# Tuning a nanobody against the glycyl-tRNA synthetase alpha subunit

The target was the alpha subunit of glycyl-tRNA synthetase from Gammaproteobacteria, possibly a single domain of it.

Target sequence: MALTDNPEVNALIDRLCAEGCTVVQEYILALESGTEHPAYAHLDTAGRRLLLAELRAIMAVYESQG

Starting nanobody, numbered sequentially along its chain: QVQLVESGGGSVQAGGSLRLSCVASGDTLKLFYMGWFRQAPGKEREGVAALFLIRGSPYYADSVKGRFTVSLDNAKNTVYLQMNSLKPEDTALYYCAADKLFEGSALDPEKYDYWGQGTQVTVSA

In silico complex, binder last:
Amino acid sequence: MALTDNPEVNALIDRLCAEGCTVVQEYILALESGTEHPAYAHLDTAGRRLLLAELRAIMAVYESQG
Amino acid sequence: QVQLVESGGGSVQAGGSLRLSCVASGDTLKLFYMGWFRQAPGKEREGVAALFLIRGSPYYADSVKGRFTVSLDNAKNTVYLQMNSLKPEDTALYYCAADKLFEGSALDPEKYDYWGQGTQVTVSA
Repeated sequence: MALTDNPEVNALIDRLCAEGCTVVQEYILALESGTEHPAYAHLDTAGRRLLLAELRAIMAVYESQG
Repeated sequence: QVQLVESGGGSVQAGGSLRLSCVASGDTLKLFYMGWFRQAPGKEREGVAALFLIRGSPYYADSVKGRFTVSLDNAKNTVYLQMNSLKPEDTALYYCAADKLFEGSALDPEKYDYWGQGTQVTVSA
């Protein structure tokens, strides 16, 4: 699976995926609602869109296998 | 439904290296994590290293970072643990494990459903 071009986003995705699908889904919901969160507070709008897109892609693989 | 077979254990002097292998067979298409765990006598089983298979992301216990490397050969359904700079405290029975649920921490043994029988690693001073 390809990494994004943003090293900070890649590192955050890896940390969240270590915690499992519930944590990943919680972050998806926060990003979708526009909720500020310390974990991605340092990301600009483009970084947050990239993060959301990648987390959604991971959950789509998980859901298709379930 | 998933069978895991470890190999590569043995005895080595401190500072030495070993490479463990874990061959997965059976219904392997839906695995989310594969990992290595260890249990020393009188201690609880602990996570050593794991791979999140969707991204290929490795995770390591603090005690082994910089010394151990986990990797995957997809063509052989085989996960490796390269162990360098071994210490006597690395002596343990090492287990391969796999998880289909993506529901917990990558290094938490209670979240893994499939286990091998273990391979012994002994590191002498």

All structures and outcomes here are computed predictions, and none was measured in an experiment.

## CDR2 and the aromatic contacts

The first candidate introduced p.Arg55Val and p.Tyr59Leu into CDR2 and was strongly disfavored by the calculation. Arg55 had formed a salt bridge with target Asp14 and lain against target Ile13 and Ile58, while Tyr59 had hydrogen-bonded to that aspartate's backbone. Neither new side chain can make such bonds, which may explain why no reliable complex emerged. The starting design remained the current lead.

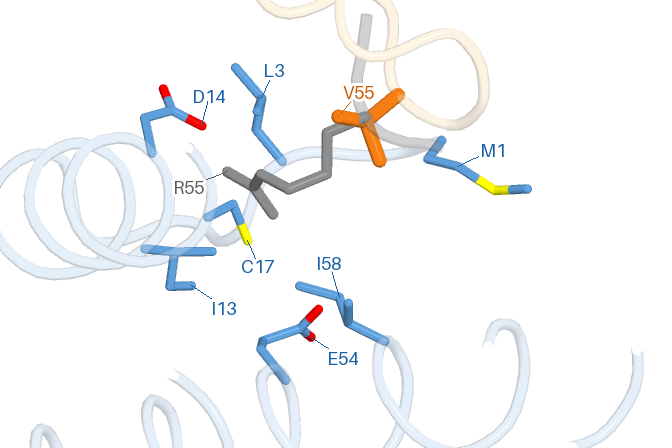
Mutation p.Arg55Val, overlaid on the earlier pose near target Ile13, Asp14 and Ile58, with the old side chain gray, the new one orange and target residues blue. Here and below, any dashes link polar atoms that lie close in one sampled model; the discussion ignores those that don't recur across predictions.

Pairing p.Phe32Leu in CDR1 with p.Ala106His in CDR3 was predicted to be very damaging. Phe32 had rested on target Tyr62 and Gln65, and Ala106 had sat against target Ala18, sharing a backbone hydrogen bond with it. The candidate could not be placed with confidence, perhaps because leucine offered less surface or histidine needed more room.

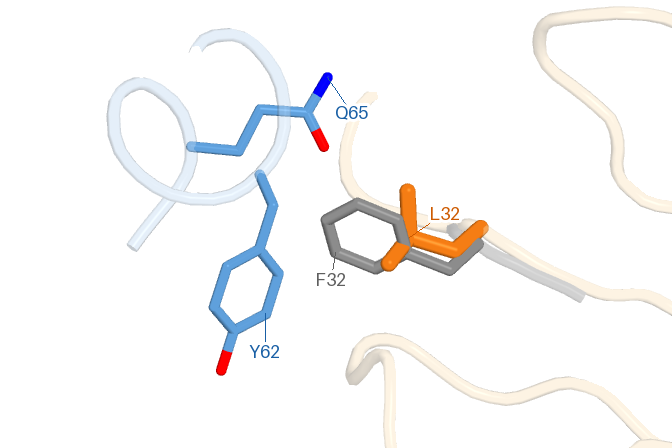
Mutation p.Phe32Leu, overlaid on the earlier pose beside target Tyr62 and Gln65.

With p.Phe52Met and p.Phe102Leu, the modelled interaction became much weaker. Phe52 in CDR2 had covered target Cys17 and Ile58. Phe102 in CDR3 had touched those too, along with target Gly20, Cys21 and Tyr62. Both replacements were hydrophobic, yet the binding mode became uncertain, suggesting that the shape of at least one ring mattered.

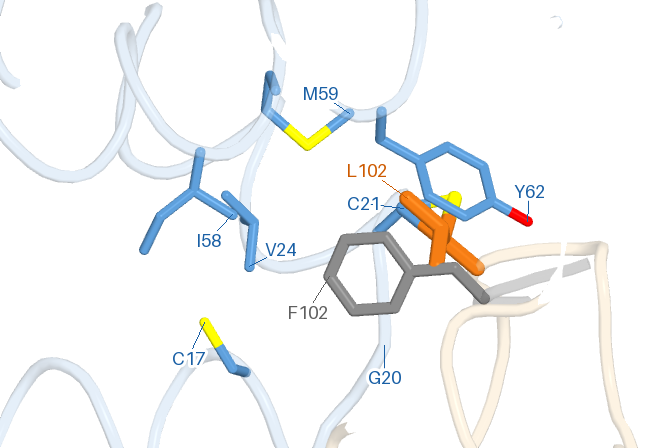
Mutation p.Phe102Leu among target Cys17, Gly20, Cys21, Ile58 and Tyr62.

## Around target Cys17 and Ala18

The next candidate carried p.Met34Val and p.Ala106Val, which together were predicted to boost binding. Position 34 in CDR1 had no consistent target contact in either form. Val106 kept the backbone hydrogen bond to target Ala18 and plausibly covered that residue better with its branched side chain. Nearby, the binder's Glu103 gained hydrogen bonds to target Thr22. Although neither mutation could be credited alone, both passed into the current lead.

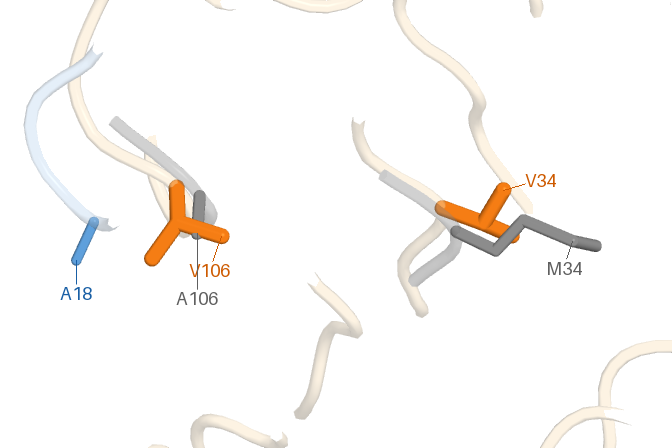
Mutations p.Ala106Val and p.Met34Val, shown with target Ala18.

Combining p.Tyr33Val in CDR1 with p.Leu101Phe in CDR3 was predicted to diminish binding sharply. Tyr33 had reached the backbone of target Cys17 with a hydrogen bond, while Leu101 had only grazed target Cys21 and Tyr62. No dependable structure resulted. Removing one ring may have left a gap, or adding the other may have crowded the loop.

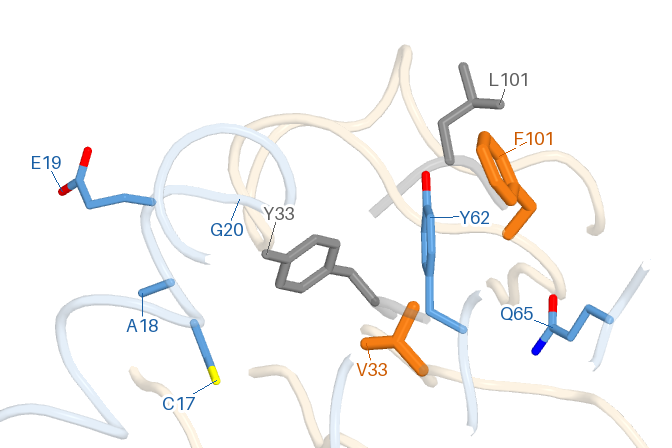
Mutations p.Leu101Phe and p.Tyr33Val near target Cys17, Ala18, Tyr62 and Gln65.

The calculation also strongly disfavored p.Tyr33Phe with p.Tyr59Ile. Lacking a hydroxyl, Phe33 merely brushed target Cys17. Ile59 still met target Ala18 but gave up both the hydrogen bond and the close contact with target Asp14. The binder's Arg55 and Glu103 also came away from target Ile58 and Thr22, respectively, so the cost could not be assigned to one site.

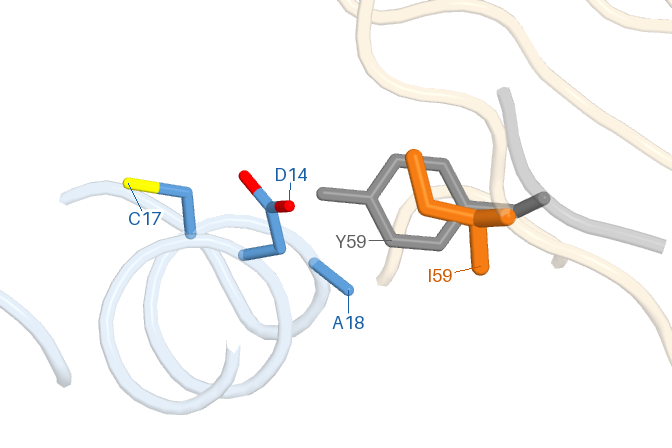
Mutation p.Tyr59Ile beside target Asp14, Cys17 and Ala18.

A candidate bearing p.Phe52Tyr and p.Glu103Leu gave a far weaker modelled interaction, and its orientation on the target was unresolved. Tyrosine would bring a hydroxyl toward the nonpolar patch at target Cys17 and Ile58, where it might lack a partner. Leucine could not reproduce the hydrogen bonds from Glu103 to target Thr22.

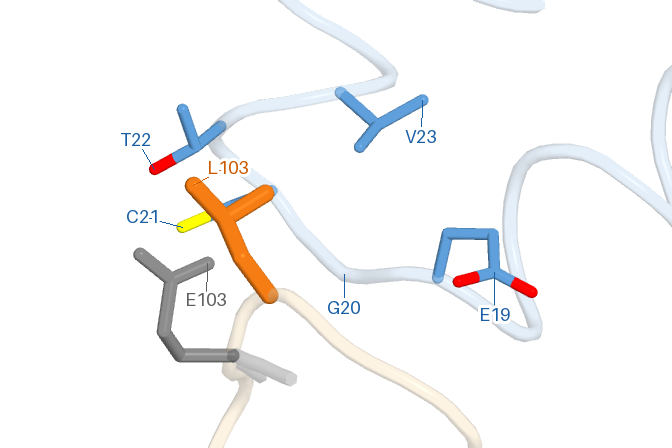
Mutation p.Glu103Leu, overlaid on the earlier pose near target Cys21 and Thr22.

## CDR3 and the neighboring loops

Within CDR3, p.Lys100Thr and p.Ser105Gly were predicted to be highly advantageous. Neither lysine nor threonine at position 100 engaged the target consistently. Ser105 had only skimmed target Ala18 and Glu19, whereas Gly105 made a backbone hydrogen bond to target Ala18. Glycine can adopt backbone angles that other residues resist, which may have let the loop settle closer.

The binder's Tyr33 also gained a hydrogen bond to target Ala18, and the backbone of Leu29 gained one to target Gln65. Contacts from Glu103 to target Thr22 and from Arg55 to target Ile58 disappeared, so they were evidently dispensable here. Both mutations joined the current lead.

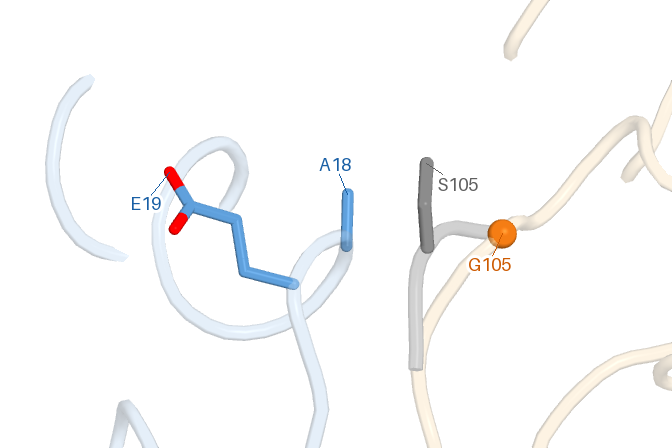
Mutation p.Ser105Gly beside target Ala18 and Glu19.

Introducing p.Leu29Phe in CDR1 along with p.Val106Ala greatly weakened the modelled interaction. Position 29 kept its hydrogen bond to target Gln65, which used the binder's backbone. Ala106, however, scarcely reached target Ala18, and the binder's Ser57 loosened against target Asp14, although Arg55 regained target Ile58. Lost coverage by the valine was a plausible cause, but the added ring may have contributed.

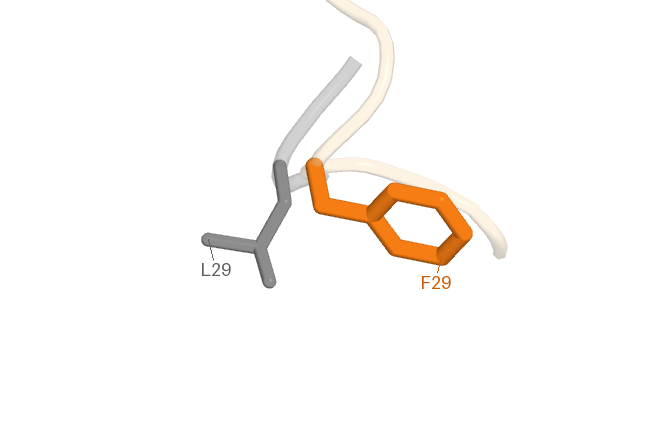
Mutation p.Leu29Phe, with no target residue close enough to be drawn.

Next came p.Tyr33Val with p.Val106Trp, a pair expected to diminish binding severely. Tyr33 had been hydrogen-bonded to the backbone of target Cys17 and Ala18, and Val106 had fitted against the latter. The calculation found no trustworthy arrangement. Tryptophan may have been too large for that spot, while valine at position 33 had now featured in repeated setbacks.

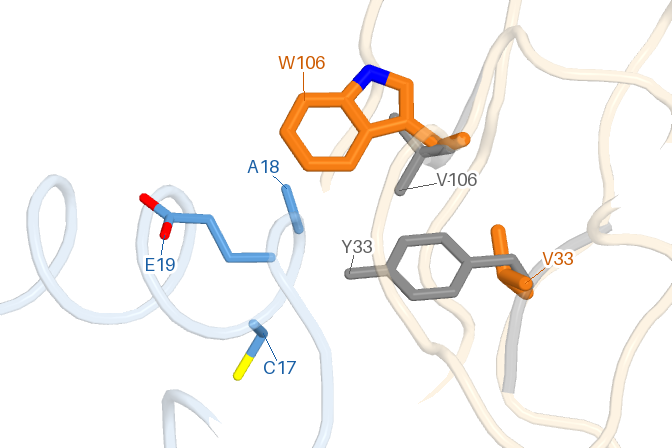
Mutations p.Val106Trp and p.Tyr33Val, overlaid on the earlier pose near target Cys17, Ala18 and Glu19.

The mutations p.Tyr59Lys and p.Glu103Asn were strongly disfavored by the calculation. Lysine might seem a natural partner for target Asp14, but Lys59 made no lasting contact, forfeiting tyrosine's hydrogen bond to that residue's backbone and its contact with target Ala18. Position 103 stayed at the fringe of target Glu19 and Gly20, making the lost tyrosine the likelier cause.

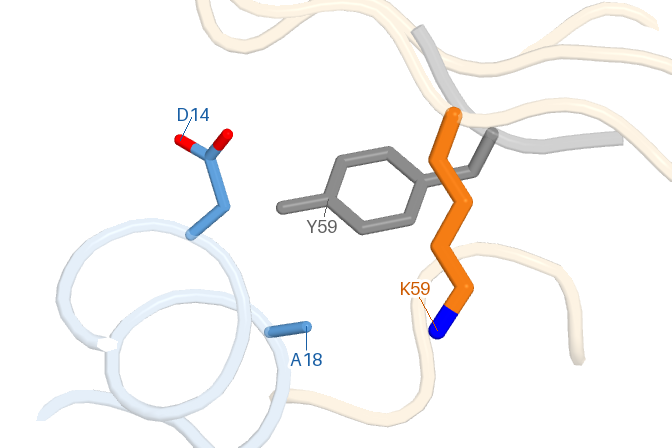
Mutation p.Tyr59Lys near target Asp14 and Ala18.

Together, p.Ser57Leu in CDR2 and p.Gly104Ser in CDR3 were predicted to do serious damage. Ser57 had offered target Asp14 a short-range hydrogen bond that bulky, nonpolar leucine could not supply. Gly104 had only lightly touched target Ala18, Glu19 and Gly20, but its flexibility may have helped the loop turn. With no credible complex, these explanations remained tentative.

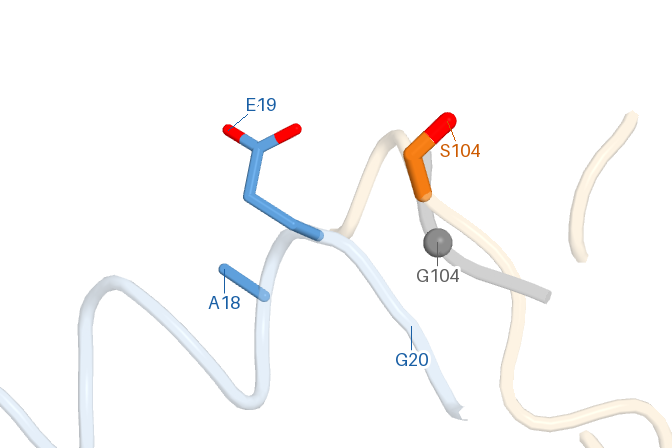
Mutation p.Gly104Ser near target Ala18, Glu19 and Gly20.

## The helical surface from target Asp14 to Val61

When p.Tyr33Phe was paired with p.Ile54Leu in CDR2, the modelled interaction grew stronger. Phe33 gave up the hydrogen bonds to target Cys17 and Ala18, retaining only a light touch. Leu54 kept target Val61 but no longer rested on target Ile58. These contacts did not explain the gain. Both mutations entered the current lead, and the result suggested that p.Tyr59Ile had been the main liability in the earlier candidate containing Phe33.

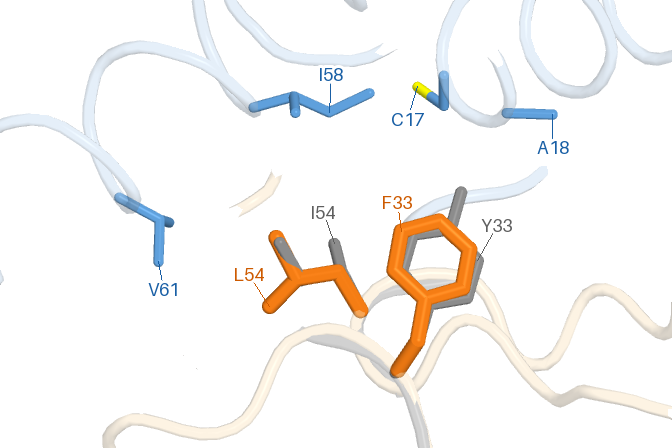
Mutations p.Ile54Leu and p.Tyr33Phe with target Cys17, Ala18, Ile58 and Val61.

For p.Leu54Phe with p.Ser57Ala, the calculation predicted diminished binding, though the drop was milder than in the earlier setbacks. Phe54 met target Val61 as leucine had, with no new partner for its larger ring. Ala57 stayed against target Asp14 but could not hydrogen-bond to it, which pointed to a useful role for the serine hydroxyl.

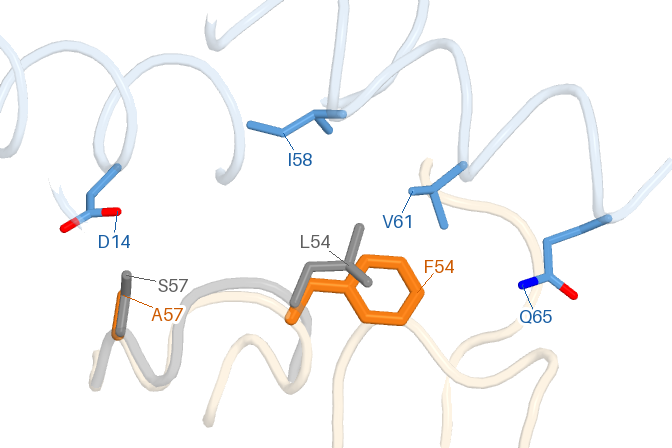
Mutations p.Leu54Phe and p.Ser57Ala with target Asp14, Ile58, Val61 and Gln65.

Another candidate combined p.Arg55His with p.Val106Ile and was heavily disfavored in the model. His55 touched target Met1, Leu3 and Ile13 and hydrogen-bonded to the backbone of target Ala2, but the salt bridge to target Asp14 was gone. Ile106 still met target Ala18, while neighboring Gly105 lost its backbone hydrogen bond there. The new contacts apparently could not offset these losses.

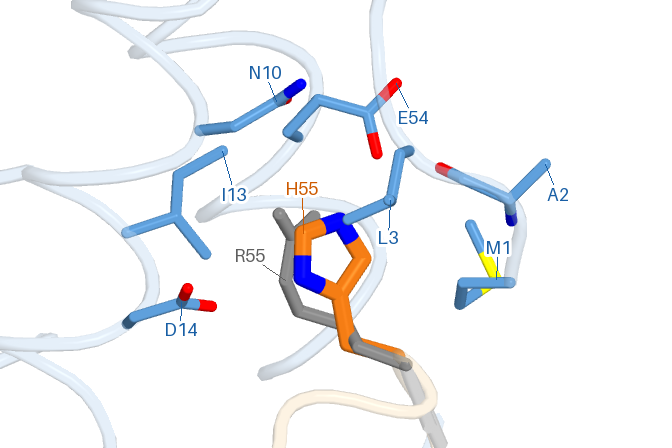
Mutation p.Arg55His near target Met1, Ala2, Leu3, Ile13 and Asp14.

Predicted binding fell steeply with p.Phe52Ile and p.Arg55Thr. Ile52 contacted target Asp14, Cys17 and Ala18 but left target Ile58. Thr55 replaced the salt bridge to target Asp14 with a neutral hydrogen bond and let go of target Ile13. The binder's Leu54 also lost target Val61, and CDR1 rearranged its contacts around target Gln65. The shorter side chains seemed unable to span the site as phenylalanine and arginine had.

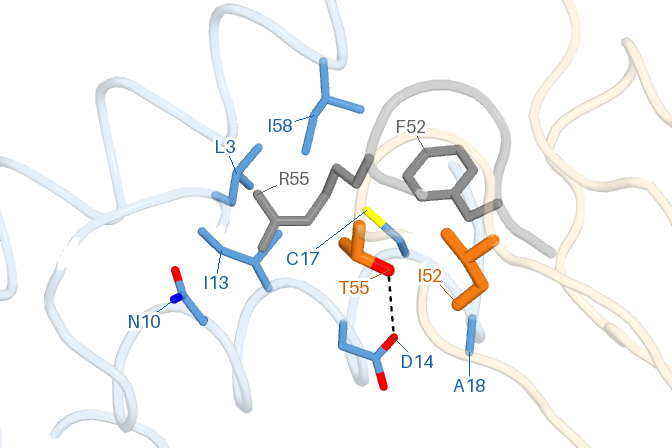
Mutations p.Arg55Thr and p.Phe52Ile among target Ile13, Asp14, Cys17, Ala18 and Ile58.

The pairing of p.Phe52Tyr and p.Gly104Ser was predicted to be highly damaging, and no convincing bound structure was obtained. Each added a hydroxyl, one near nonpolar target Cys17 and Ile58, the other at a glycine bordering target Ala18 to Gly20. Both had appeared in disfavored candidates before, but neither was tested alone.

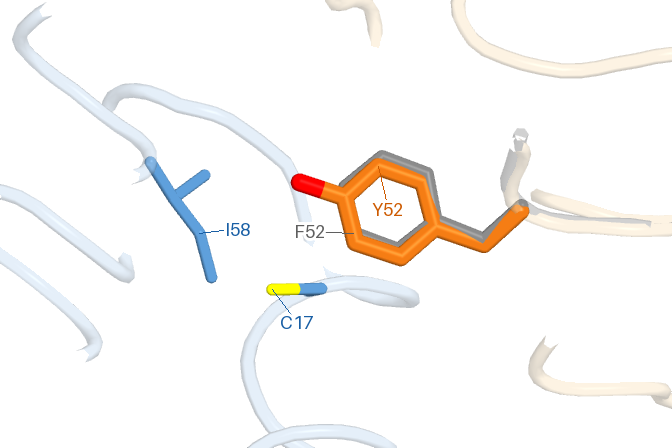
Mutation p.Phe52Tyr, overlaid on the earlier pose beside target Cys17 and Ile58.

Reverting to starting residues through p.Phe33Tyr and p.Val106Ala made the modelled interaction far weaker. Tyr33 recovered its hydrogen bonds to the backbone of target Cys17 and Ala18, while Ala106 again made only marginal contact with target Ala18. This second setback involving p.Val106Ala supported a role for valine's bulk, and showed that extra hydrogen bonds did not guarantee a better prediction.

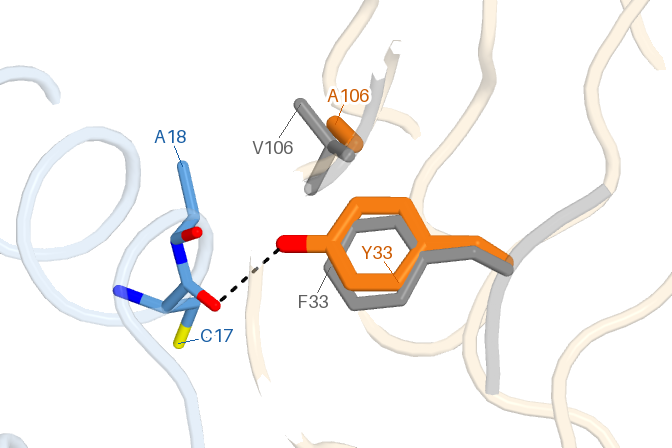
Mutations p.Phe33Tyr and p.Val106Ala beside target Cys17 and Ala18.

A candidate with p.Lys30Ser in CDR1 and p.Arg55Tyr was expected to bind much more weakly. Position 30 only brushed target Gln65 in either form. Tyr55 spread across target Met1, Ala2, Leu3, Ile13 and Ile58 and hydrogen-bonded to target Glu54, yet lacked the salt bridge to target Asp14. As with the other replacements for Arg55, losing that charge pair was a likely cost.

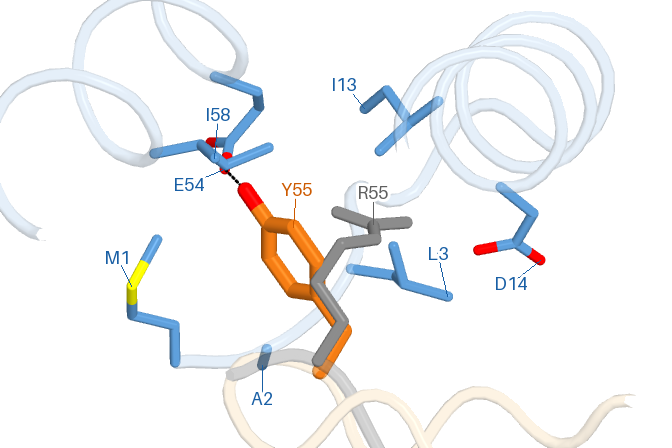
Mutation p.Arg55Tyr among target Met1, Ala2, Leu3, Ile13, Asp14, Glu54 and Ile58.

## The whole interface

The best design overall carried p.Tyr33Phe, p.Met34Val, p.Ile54Leu, p.Lys100Thr, p.Ser105Gly and p.Ala106Val. Its interface was modelled with confidence, and the calculation favored it by a wide margin over the starting nanobody.

Final sequence: QVQLVESGGGSVQAGGSLRLSCVASGDTLKLFFVGWFRQAPGKEREGVAALFLLRGSPYYADSVKGRFTVSLDNAKNTVYLQMNSLKPEDTALYYCAADTLFEGGVLDPEKYDYWGQGTQVTVSA

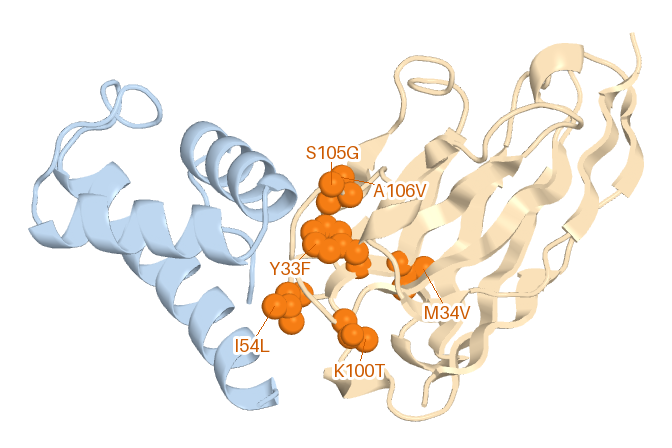
The final complex, with the target pale blue, the binder pale orange and side chains that differ from the start as orange spheres.

Because mutations always came in pairs, the preferences at single positions were inferences. Around target Asp14, the predictions favored a polar cluster: positively charged Arg55 for the salt bridge, small Ser57 for a hydrogen bond, and Tyr59 to reach the aspartate's backbone while covering target Ala18.

On the adjoining hydrophobic surface, they favored phenylalanine at binder positions 52 and 102, both meeting target Cys17 and Ile58, with Phe102 also making a backbone hydrogen bond to target Cys21. Phe32 covered target Tyr62 and Gln65, and aliphatic Leu54 sufficed against target Val61. Beside target Ala18, the preferred combination was flexible Gly105, compact branched Val106 and an aromatic ring at position 33, whose hydroxyl was dispensable.

The predictions argued against trading the charge of Arg55 for broader contact, removing the hydrogen bonds of Ser57 or Tyr59, replacing the central phenylalanines, adding a side chain at Gly104, or making position 106 smaller or larger than valine.